# Design review: a minibinder for an IrrE N-terminal-like domain

The target was an IrrE N-terminal-like domain-containing protein from Hyphomicrobiales, possibly a single domain of the full protein. Its site was mostly helical, with hydrophobic Phe, Leu and Tyr side chains lying among charged and polar ones. All structures and binding effects described here were computed, and none was measured.

Target sequence: MAILKKSVTAPRPPETYNTSTAARDALRLAEGRNLRMQPLDVEGLATSIGLKISLESLPNEISGYLKKKDGYWMLGVNALHHPNRRRFTIAHELGHYFLHRHLGNFEDKAIFRRDQQANPREYEANEFAARLLMPEDRFLMVKQEYGDNVSAIAREFGVSELATQFRIDNVTRHLEID

Starting binder, 77 residues: DLRSILRELEEKAKNPSEKEAVRIFKEAIDSGETNEKKLKNAFMIAISDDDDDDNPEVTKLLVKLISAYFKKIREAQ

Here is the predicted structure of the unmutated complex.
């Protein structure tokens, strides 16, 4: 006996669905490919899905770029930046890859600058990067272990202390709902 | 105190990412901005500009300021 259950669910939470879903999909891909998950092997993730990474000496204000080629995407990253900054840059460009590459007005080359201008796609790429590098469930476990030691948490995920503090504020707010 | 931390940050921030983070937070405090989604997005931009050559003193003050302000917003709701 199969009963068709029409799924009567609460209204869906608004916003961030695309960034949250994209980051979850990317993490599942990394797990399926047996990549290191903490800190995430973000370079290995990019190459495993077909992007080619180019380490380039770029002007300091240029963090990286995502460029469409024939049959693949090139992810440029500034070789002169600190390794943690390069990890964030790769995650940011993966955000554009997952969220924006199919949009009709997405350019063949998108440049990520340190002094980046405000626009919604850059916000989404940065949110994707934070969710990819600091996934909520793993982040909460690490925060429980280290408490208020922001530096230790930041080292665990290979991110800045500023990014770590912002993530703490975001995820602990969700915990208060319970 | 938020205002005292902000004044110290305004004096000490030097690189573009530090200055942009300070500017975003100063505007939020001055305007009484409590829209967390808007503030979250603005801070996401600031953290994308994070420089590994940042002044550690400024970074610690920013972490303190951000934590205090979001706590204040949450308590006011």
């Amino acid at each position: 006996m199969a009963i068709l259950k029409k799924s009567v669910t609460a209204p869906r939470p608004p916003e961030t669905y695309n960034t949250s879903t994209a980051a979850r999909d990317a993490l599942r891909l990394a797990e399926g490919r047996n990549l290191r998950m903490q800190p995430l092997d973000v370079e290995g993730l990019a190459t495993s899905i077909g992007l080619k990474i180019s380490l380039e000496s770029l002007p300091n204000e240029i963090s990286g770029y995502l460029k469409k080629k024939d049959g693949y995407w090139m992810l440029g990253v500034n070789a002169l930046h600190h390794p943690n900054r390069r990890r964030f840059t790769i995650a940011h460009e993966l955000g554009h890859y997952f969220l924006h590459r199919h949009l009709g007005n997405f350019e063949d080359k998108a440049i990520f600058r340190r002094d980046q201008q405000a626009n919604p796609r850059e916000y989404e790429a940065n949110e994707f990067a934070a969710r990819l590098l600091m996934p909520e469930d793993r982040f909460l476990m690490v925060k429980q272990e280290y408490g208020d030691n922001v530096s230790a948490i930041a080292r665990e995920f290979g991110v800045s202390e500023l990014a770590t503090q912002f993530r703490i504020d975001n995820v602990t707010r969700h915990l208060e709902i319970d | 105190d938020l205002r005292s931390i902000l004044r110290e940050l305004e004096e000490k921030a030097k690189n573009p990412s530090e200055k942009e983070a300070v500017r975003i937070f100063k505007e939020a405090i001055d305007s009484g901005e409590t829209n967390e989604k808007k503030l979250k997005n603005a801070f996401m931009i600031a953290i994308s500009d994070d420089d590994d050559d940042d002044n550690p003193e400024v970074t610690k003050l920013l972490v303190k300021l951000i934590s205090a302000y979001f706590k204040k917003i949450r308590e006011a709701q």

The binder initially engaged mainly through helices 3 and 4. Its Phe43, Met44 and Phe70 met target Phe166, while Ile47, Leu62, Val63 and Ile66 gathered around target Leu162. Each step was made on the best design so far and compared with it.

## 1. F43A/I66F

This pair gave a poorer predicted binder and was dropped. Binder Phe43 in helix 3 had rested against target Phe166, and Ile66 in helix 4 against Leu162. The mutant could not be placed reliably, so a cavity at 43 or crowding at 66 remained only guesses.

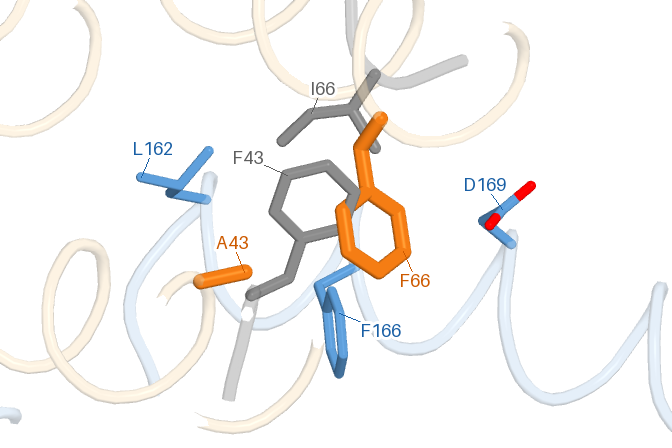
I66F and F43A near target Leu162, Phe166 and Asp169, with old side chains gray, new ones orange and target residues blue. These views use one predicted model apiece and draw its polar contacts as dashes; the description keeps to bonds found in a majority of the models.

## 2. E36Q/F70G

Computed binding was essentially unchanged, and neither mutation was kept. Binder Gln36 lost the glutamate's salt bridge to target Arg173, and Gly70 gave up the ring's contacts with Phe166 and most of those with Asp169. The contacts did not explain why this cost so little.

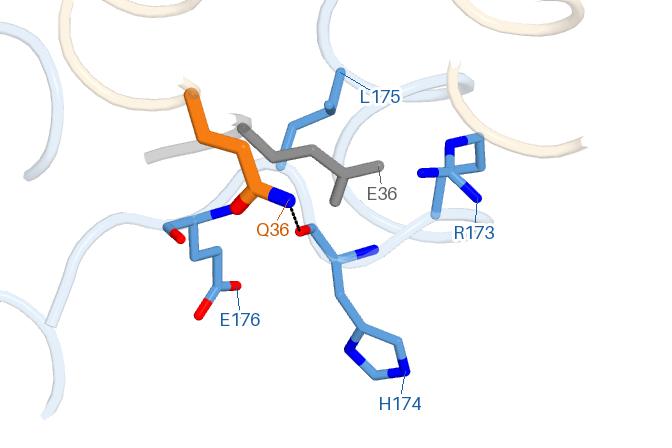
E36Q beside target Arg173, His174, Leu175 and Glu176.

## 3. K38E/V63R

The modelled interaction got stronger, and both mutations were carried forward. Binder Val63 in helix 4 had touched target Leu162 and Gln165. Arginine reached Val150, stayed against Gln165 and formed a salt bridge with Glu161. Position 38 had no lasting target contact in either form, making Arg63 the likelier contributor, though it was not tested alone.

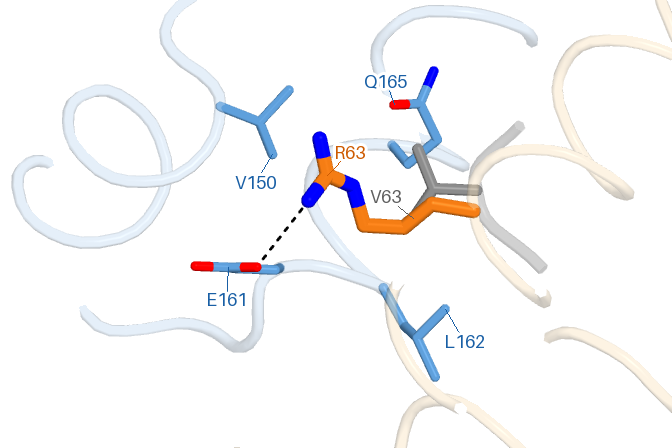
V63R among target Val150, Glu161, Leu162 and Gln165.

## 4. S48I/R74F

This variant was predicted to bind more tightly and became the best design so far. Binder Ile48 in helix 3 kept the backbone hydrogen bond to target Arg85 and leaned on that residue instead of Phe88. In helix 4, Phe74 traded a salt bridge with target Glu176 for packing along Arg173, His174 and Glu176. Added nonpolar contact, or removing a positive charge beside Arg173, may have helped.

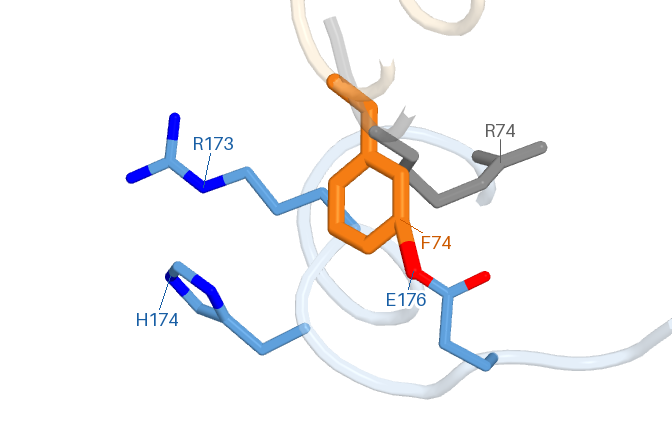
R74F next to target Arg173, His174 and Glu176.

## 5. R23N/R63K

Computed binding went down, so the pair was discarded. Binder Asn23 in helix 2 only grazed target Arg114. Lys63 preserved the salt bridge to target Glu161 but no longer reached Val150, suggesting that arginine's size mattered as well as its charge.

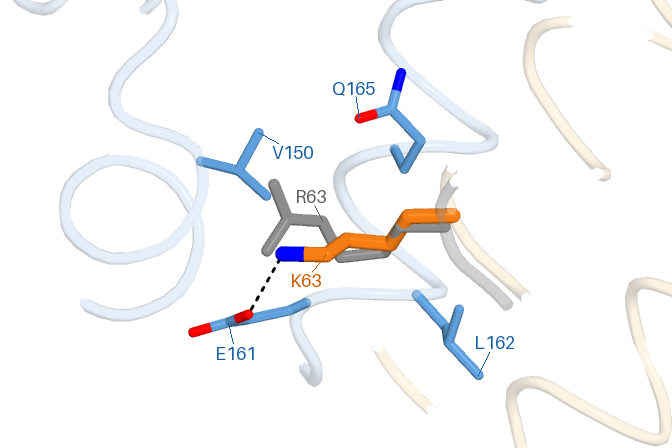
R63K with target Val150, Glu161, Leu162 and Gln165.

## 6. F43Y/S67I

These mutations were predicted to be very harmful together and were not kept. Binder Phe43 had contacted target Phe166, and Ser67 in helix 4 had hydrogen-bonded to Asp169. Tyrosine brought a hydroxyl into a hydrophobic contact and isoleucine removed a hydrogen-bond donor, but without a dependable model of the complex neither explanation could be checked.

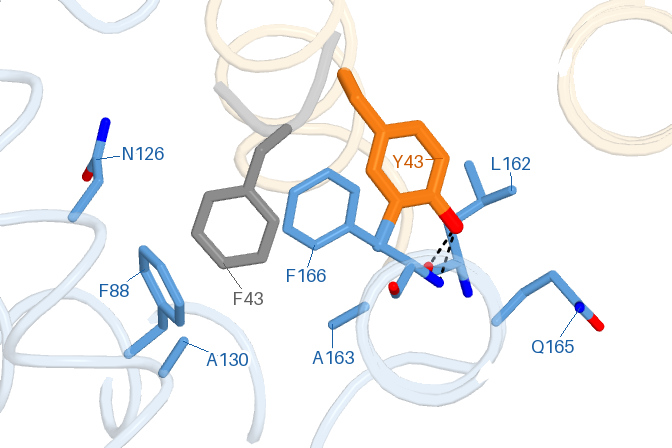
F43Y in the region of target Phe88, Leu162, Ala163 and Phe166.

## 7. M44S

This single mutation made a better predicted binder and was adopted. Binder Met44 in helix 3 had lain against target Glu122 and Asn126, whereas serine just brushed Asn126. Meanwhile, binder Ile48 met target Phe88, and loop residues Asp50 and Asp52 hydrogen-bonded to Asn84 and His82. The smaller side chain may have let neighboring residues settle differently.

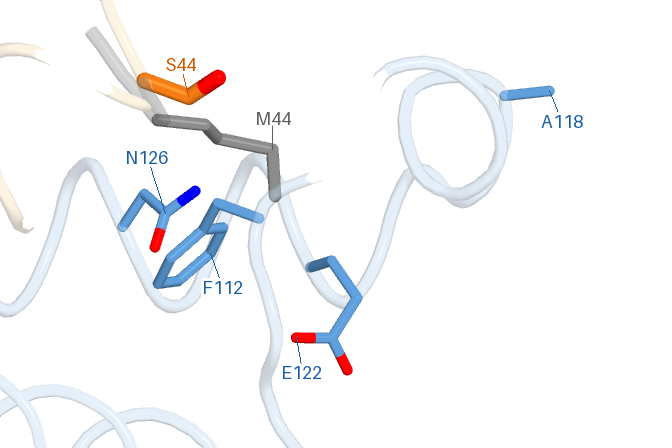
M44S near target Phe112, Ala118, Glu122 and Asn126.

## 8. D49T/F70Y

The modelled interaction got weaker, and the pair was set aside. Binder loop position 49 had little target contact before or after. Tyr70 stayed against target Asp169, Asn170 and Arg173 but lost Phe166. The binder also shifted, breaking its loop's hydrogen bonds to Asn84 and His82. Since glycine at 70 had been tolerated in step 2, the lost ring contact alone was an unconvincing explanation.

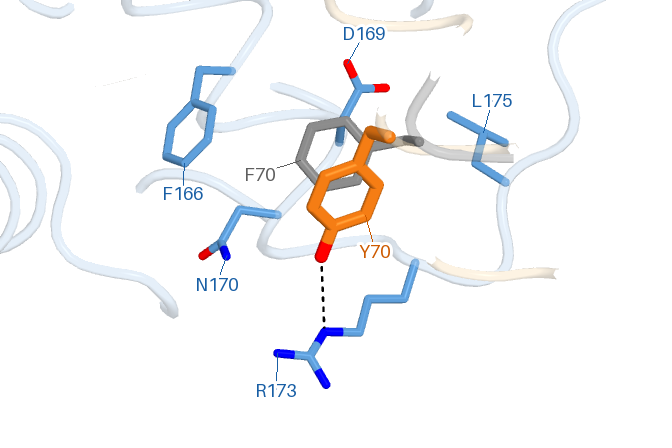
F70Y alongside target Phe166, Asp169, Asn170 and Arg173.

## 9. D50I

Computed binding went up, giving a new best design so far. Binder Asp50 had contacted target His82, Asn84 and Ser160. Isoleucine instead joined the hydrophobic group around Leu162, probably covering that side chain more fully. The binder shifted too, bringing its Lys40 into a hydrogen bond with target Asn170 and its Ser44 against Phe166.

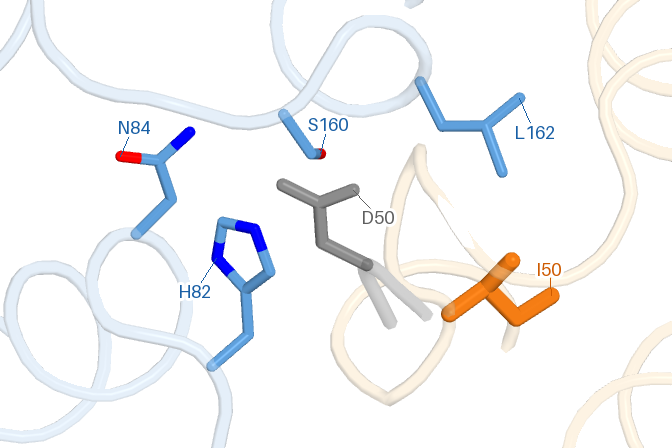
D50I with target His82, Asn84, Ser160 and Leu162.

## 10. S44M/I47A

This combination was a far poorer predicted binder and was dropped. Binder Met44 touched target Asn126 as well as Phe166. Ala47 in helix 3 still met Leu162 and gained a backbone hydrogen bond to Ser160, but lacked isoleucine's contact with Phe166. A gap in the hydrophobic center was a plausible cause, although the two mutations were not separated.

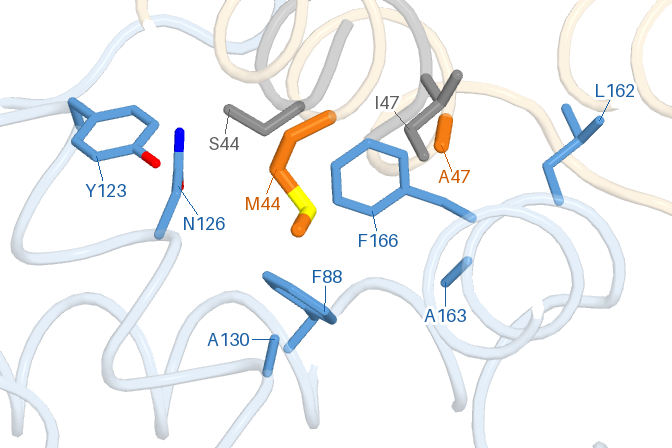
S44M and I47A near target Phe88, Asn126, Leu162 and Phe166.

## 11. E20K/D49R

The variant was predicted to bind much more weakly and was rejected. Binder Asp49 had by then formed a salt bridge with target Arg85. Arginine retained only the backbone hydrogen bond, and Lys20 in helix 2 lost the glutamate's faint contacts with target Phe112 and Arg113. Both mutations put positive charge near target arginines, which probably caused repulsion.

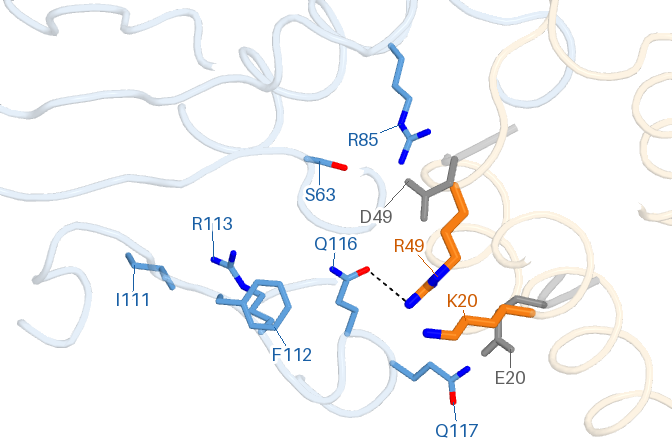
D49R and E20K near target Arg85, Phe112 and Arg113.

## 12. S44M/R63V

Computed binding fell sharply, and neither change was retained. Binder Met44 spread across target Phe88, Asn126 and Phe166. Val63, however, touched only Gln165, giving up both Val150 and the salt bridge with Glu161. That loss was consistent with a need for a long, positive side chain at 63.

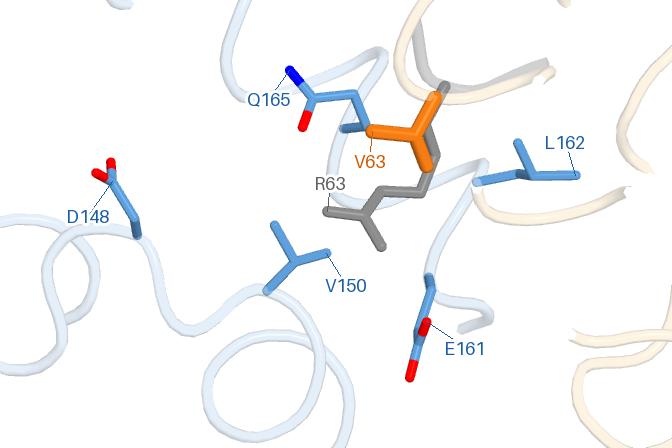
R63V facing target Val150, Glu161, Leu162 and Gln165.

## 13. A28V/I47T

The modelled interaction got much weaker, leaving the best design so far unchanged. Binder position 28 in helix 2 stayed clear of the target. Thr47 held onto target Leu162 but lost Phe166, and the binder moved. Smaller and more polar than isoleucine, threonine probably filled this space poorly, though Val28 might also have disturbed the binder's fold.

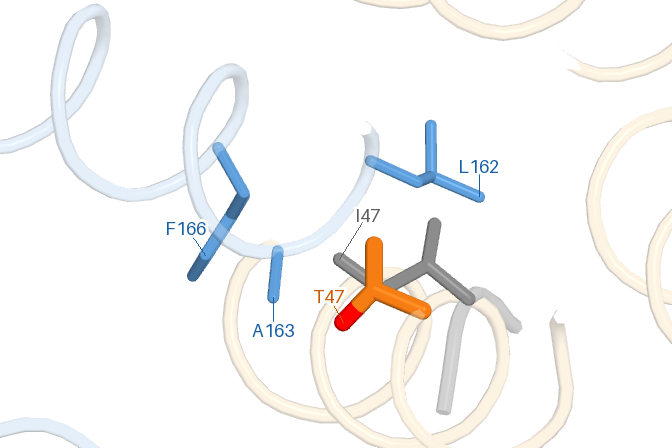
I47T against target Leu162, Ala163 and Phe166.

## 14. N41I/R63L

The pair was predicted to be strongly harmful and was discarded. Binder position 41 in helix 3 touched target Tyr123 either way. Leu63 contacted Glu161, Leu162 and Gln165, but could not form the salt bridge and missed Val150. Hydrophobic bulk apparently did not substitute for arginine.

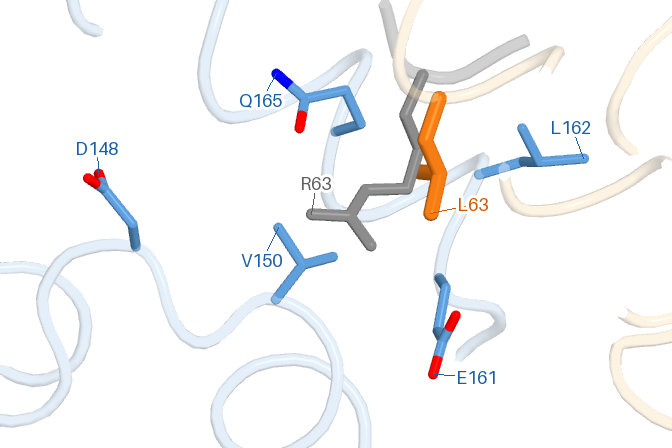
R63L among target Val150, Glu161, Leu162 and Gln165.

## 15. F43W/S67N

The result was a much poorer predicted binder, which was not carried forward. Binder Trp43 still met target Phe166, and Asn67 hydrogen-bonded to Asp169, which serine was by then only skimming. These contacts did not account for the decline, although tryptophan may have been too bulky for its place.

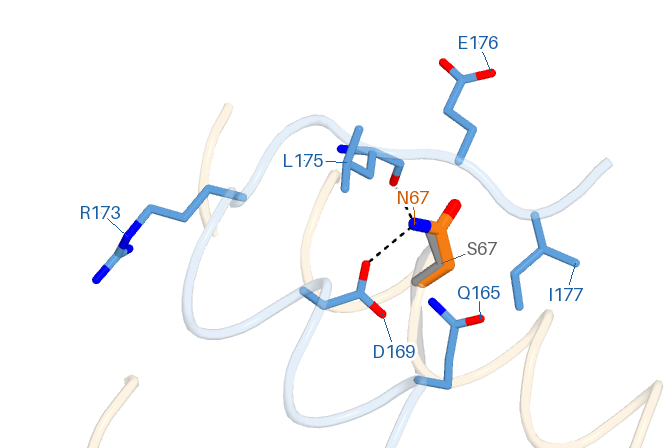
S67N near target Gln165, Asp169 and Arg173.

## 16. S44M/I66M

This design was predicted to bind more tightly, and both mutations were kept. Binder Met44 again spanned target Phe88, Asn126 and Phe166. Met66 in helix 4 retained isoleucine's contacts with Gln165 and Phe166, perhaps fitting them more flexibly. Methionine at 44 was evidently acceptable in this setting, which pointed to the partner mutations as the main problems in steps 10 and 12.

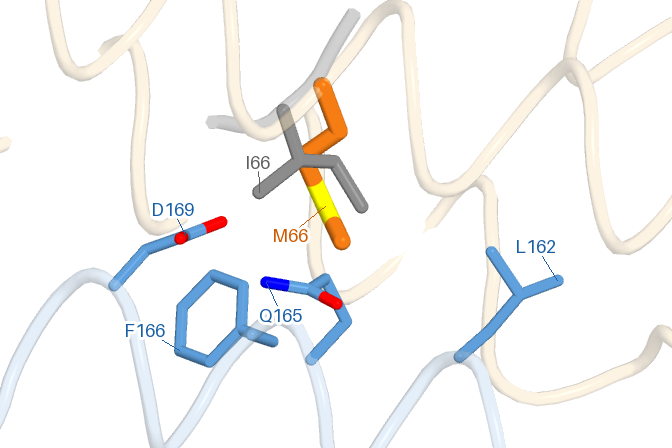
I66M beside target Leu162, Gln165, Phe166 and Asp169.

## 17. S17D/I47A

Computed binding dropped steeply, and the pair was not adopted. Binder Asp17 in helix 2 gained a hydrogen bond to target Asn60 and a salt bridge with Arg85, while binder Asp51 lost its own bridge to that arginine. Ala47 contacted Ser160, Leu162 and Ala163 but left Phe166. As in steps 10 and 13, shrinking position 47 appeared costly.

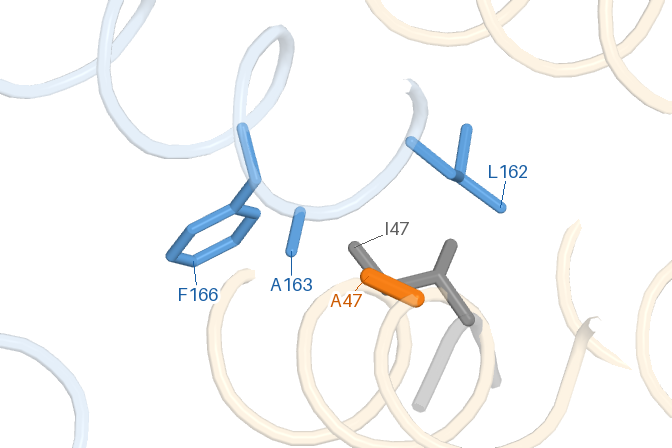
I47A with target Leu162, Ala163 and Phe166.

## What the predictions favor

The best design came from step 16 and was a far better predicted binder than the start, with a confidently modelled interface. It carried K38E/S48I/D50I/V63R/I66M/R74F, with position 44 back at its original methionine.

Final sequence: DLRSILRELEEKAKNPSEKEAVRIFKEAIDSGETNEKELKNAFMIAIIDIDDDDNPEVTKLLRKLMSAYFKKIFEAQ

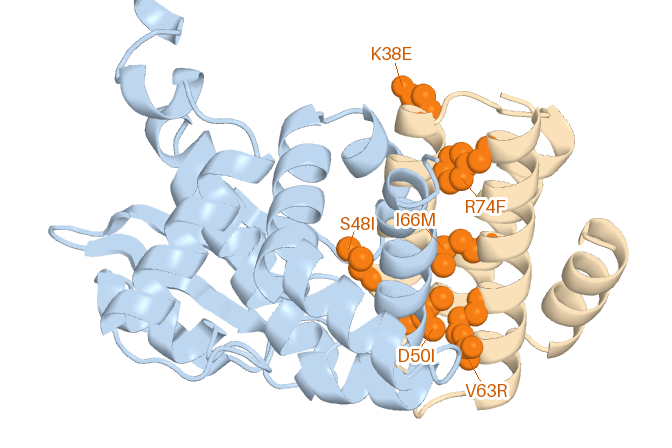
The whole final complex, with the target pale blue, the binder pale orange and side chains differing from the start as orange spheres.

The predictions favored a hydrophobic center over target Leu162 and Phe166, supplied by binder Phe43, Ile47, Ile50, Leu62 and Met66. Isoleucine at 50 had the cleanest support, having been tested alone. Position 44 accepted serine or methionine depending on its surroundings, and Phe70 touched the center but seemed less essential.

Around that center, the models favored long, positive Arg63 against target Glu161 and Val150, and acidic loop residues Asp49 and Asp51 beside target Arg85. Nonpolar Ile48 and Phe74, introduced together, ended up against target Phe88 and Arg173.

On the evidence of paired mutations, the predictions argued against replacing binder Phe43 even with another aromatic, shrinking Ile47, exchanging Arg63 for lysine or an aliphatic residue, or placing positive charge near target Arg85.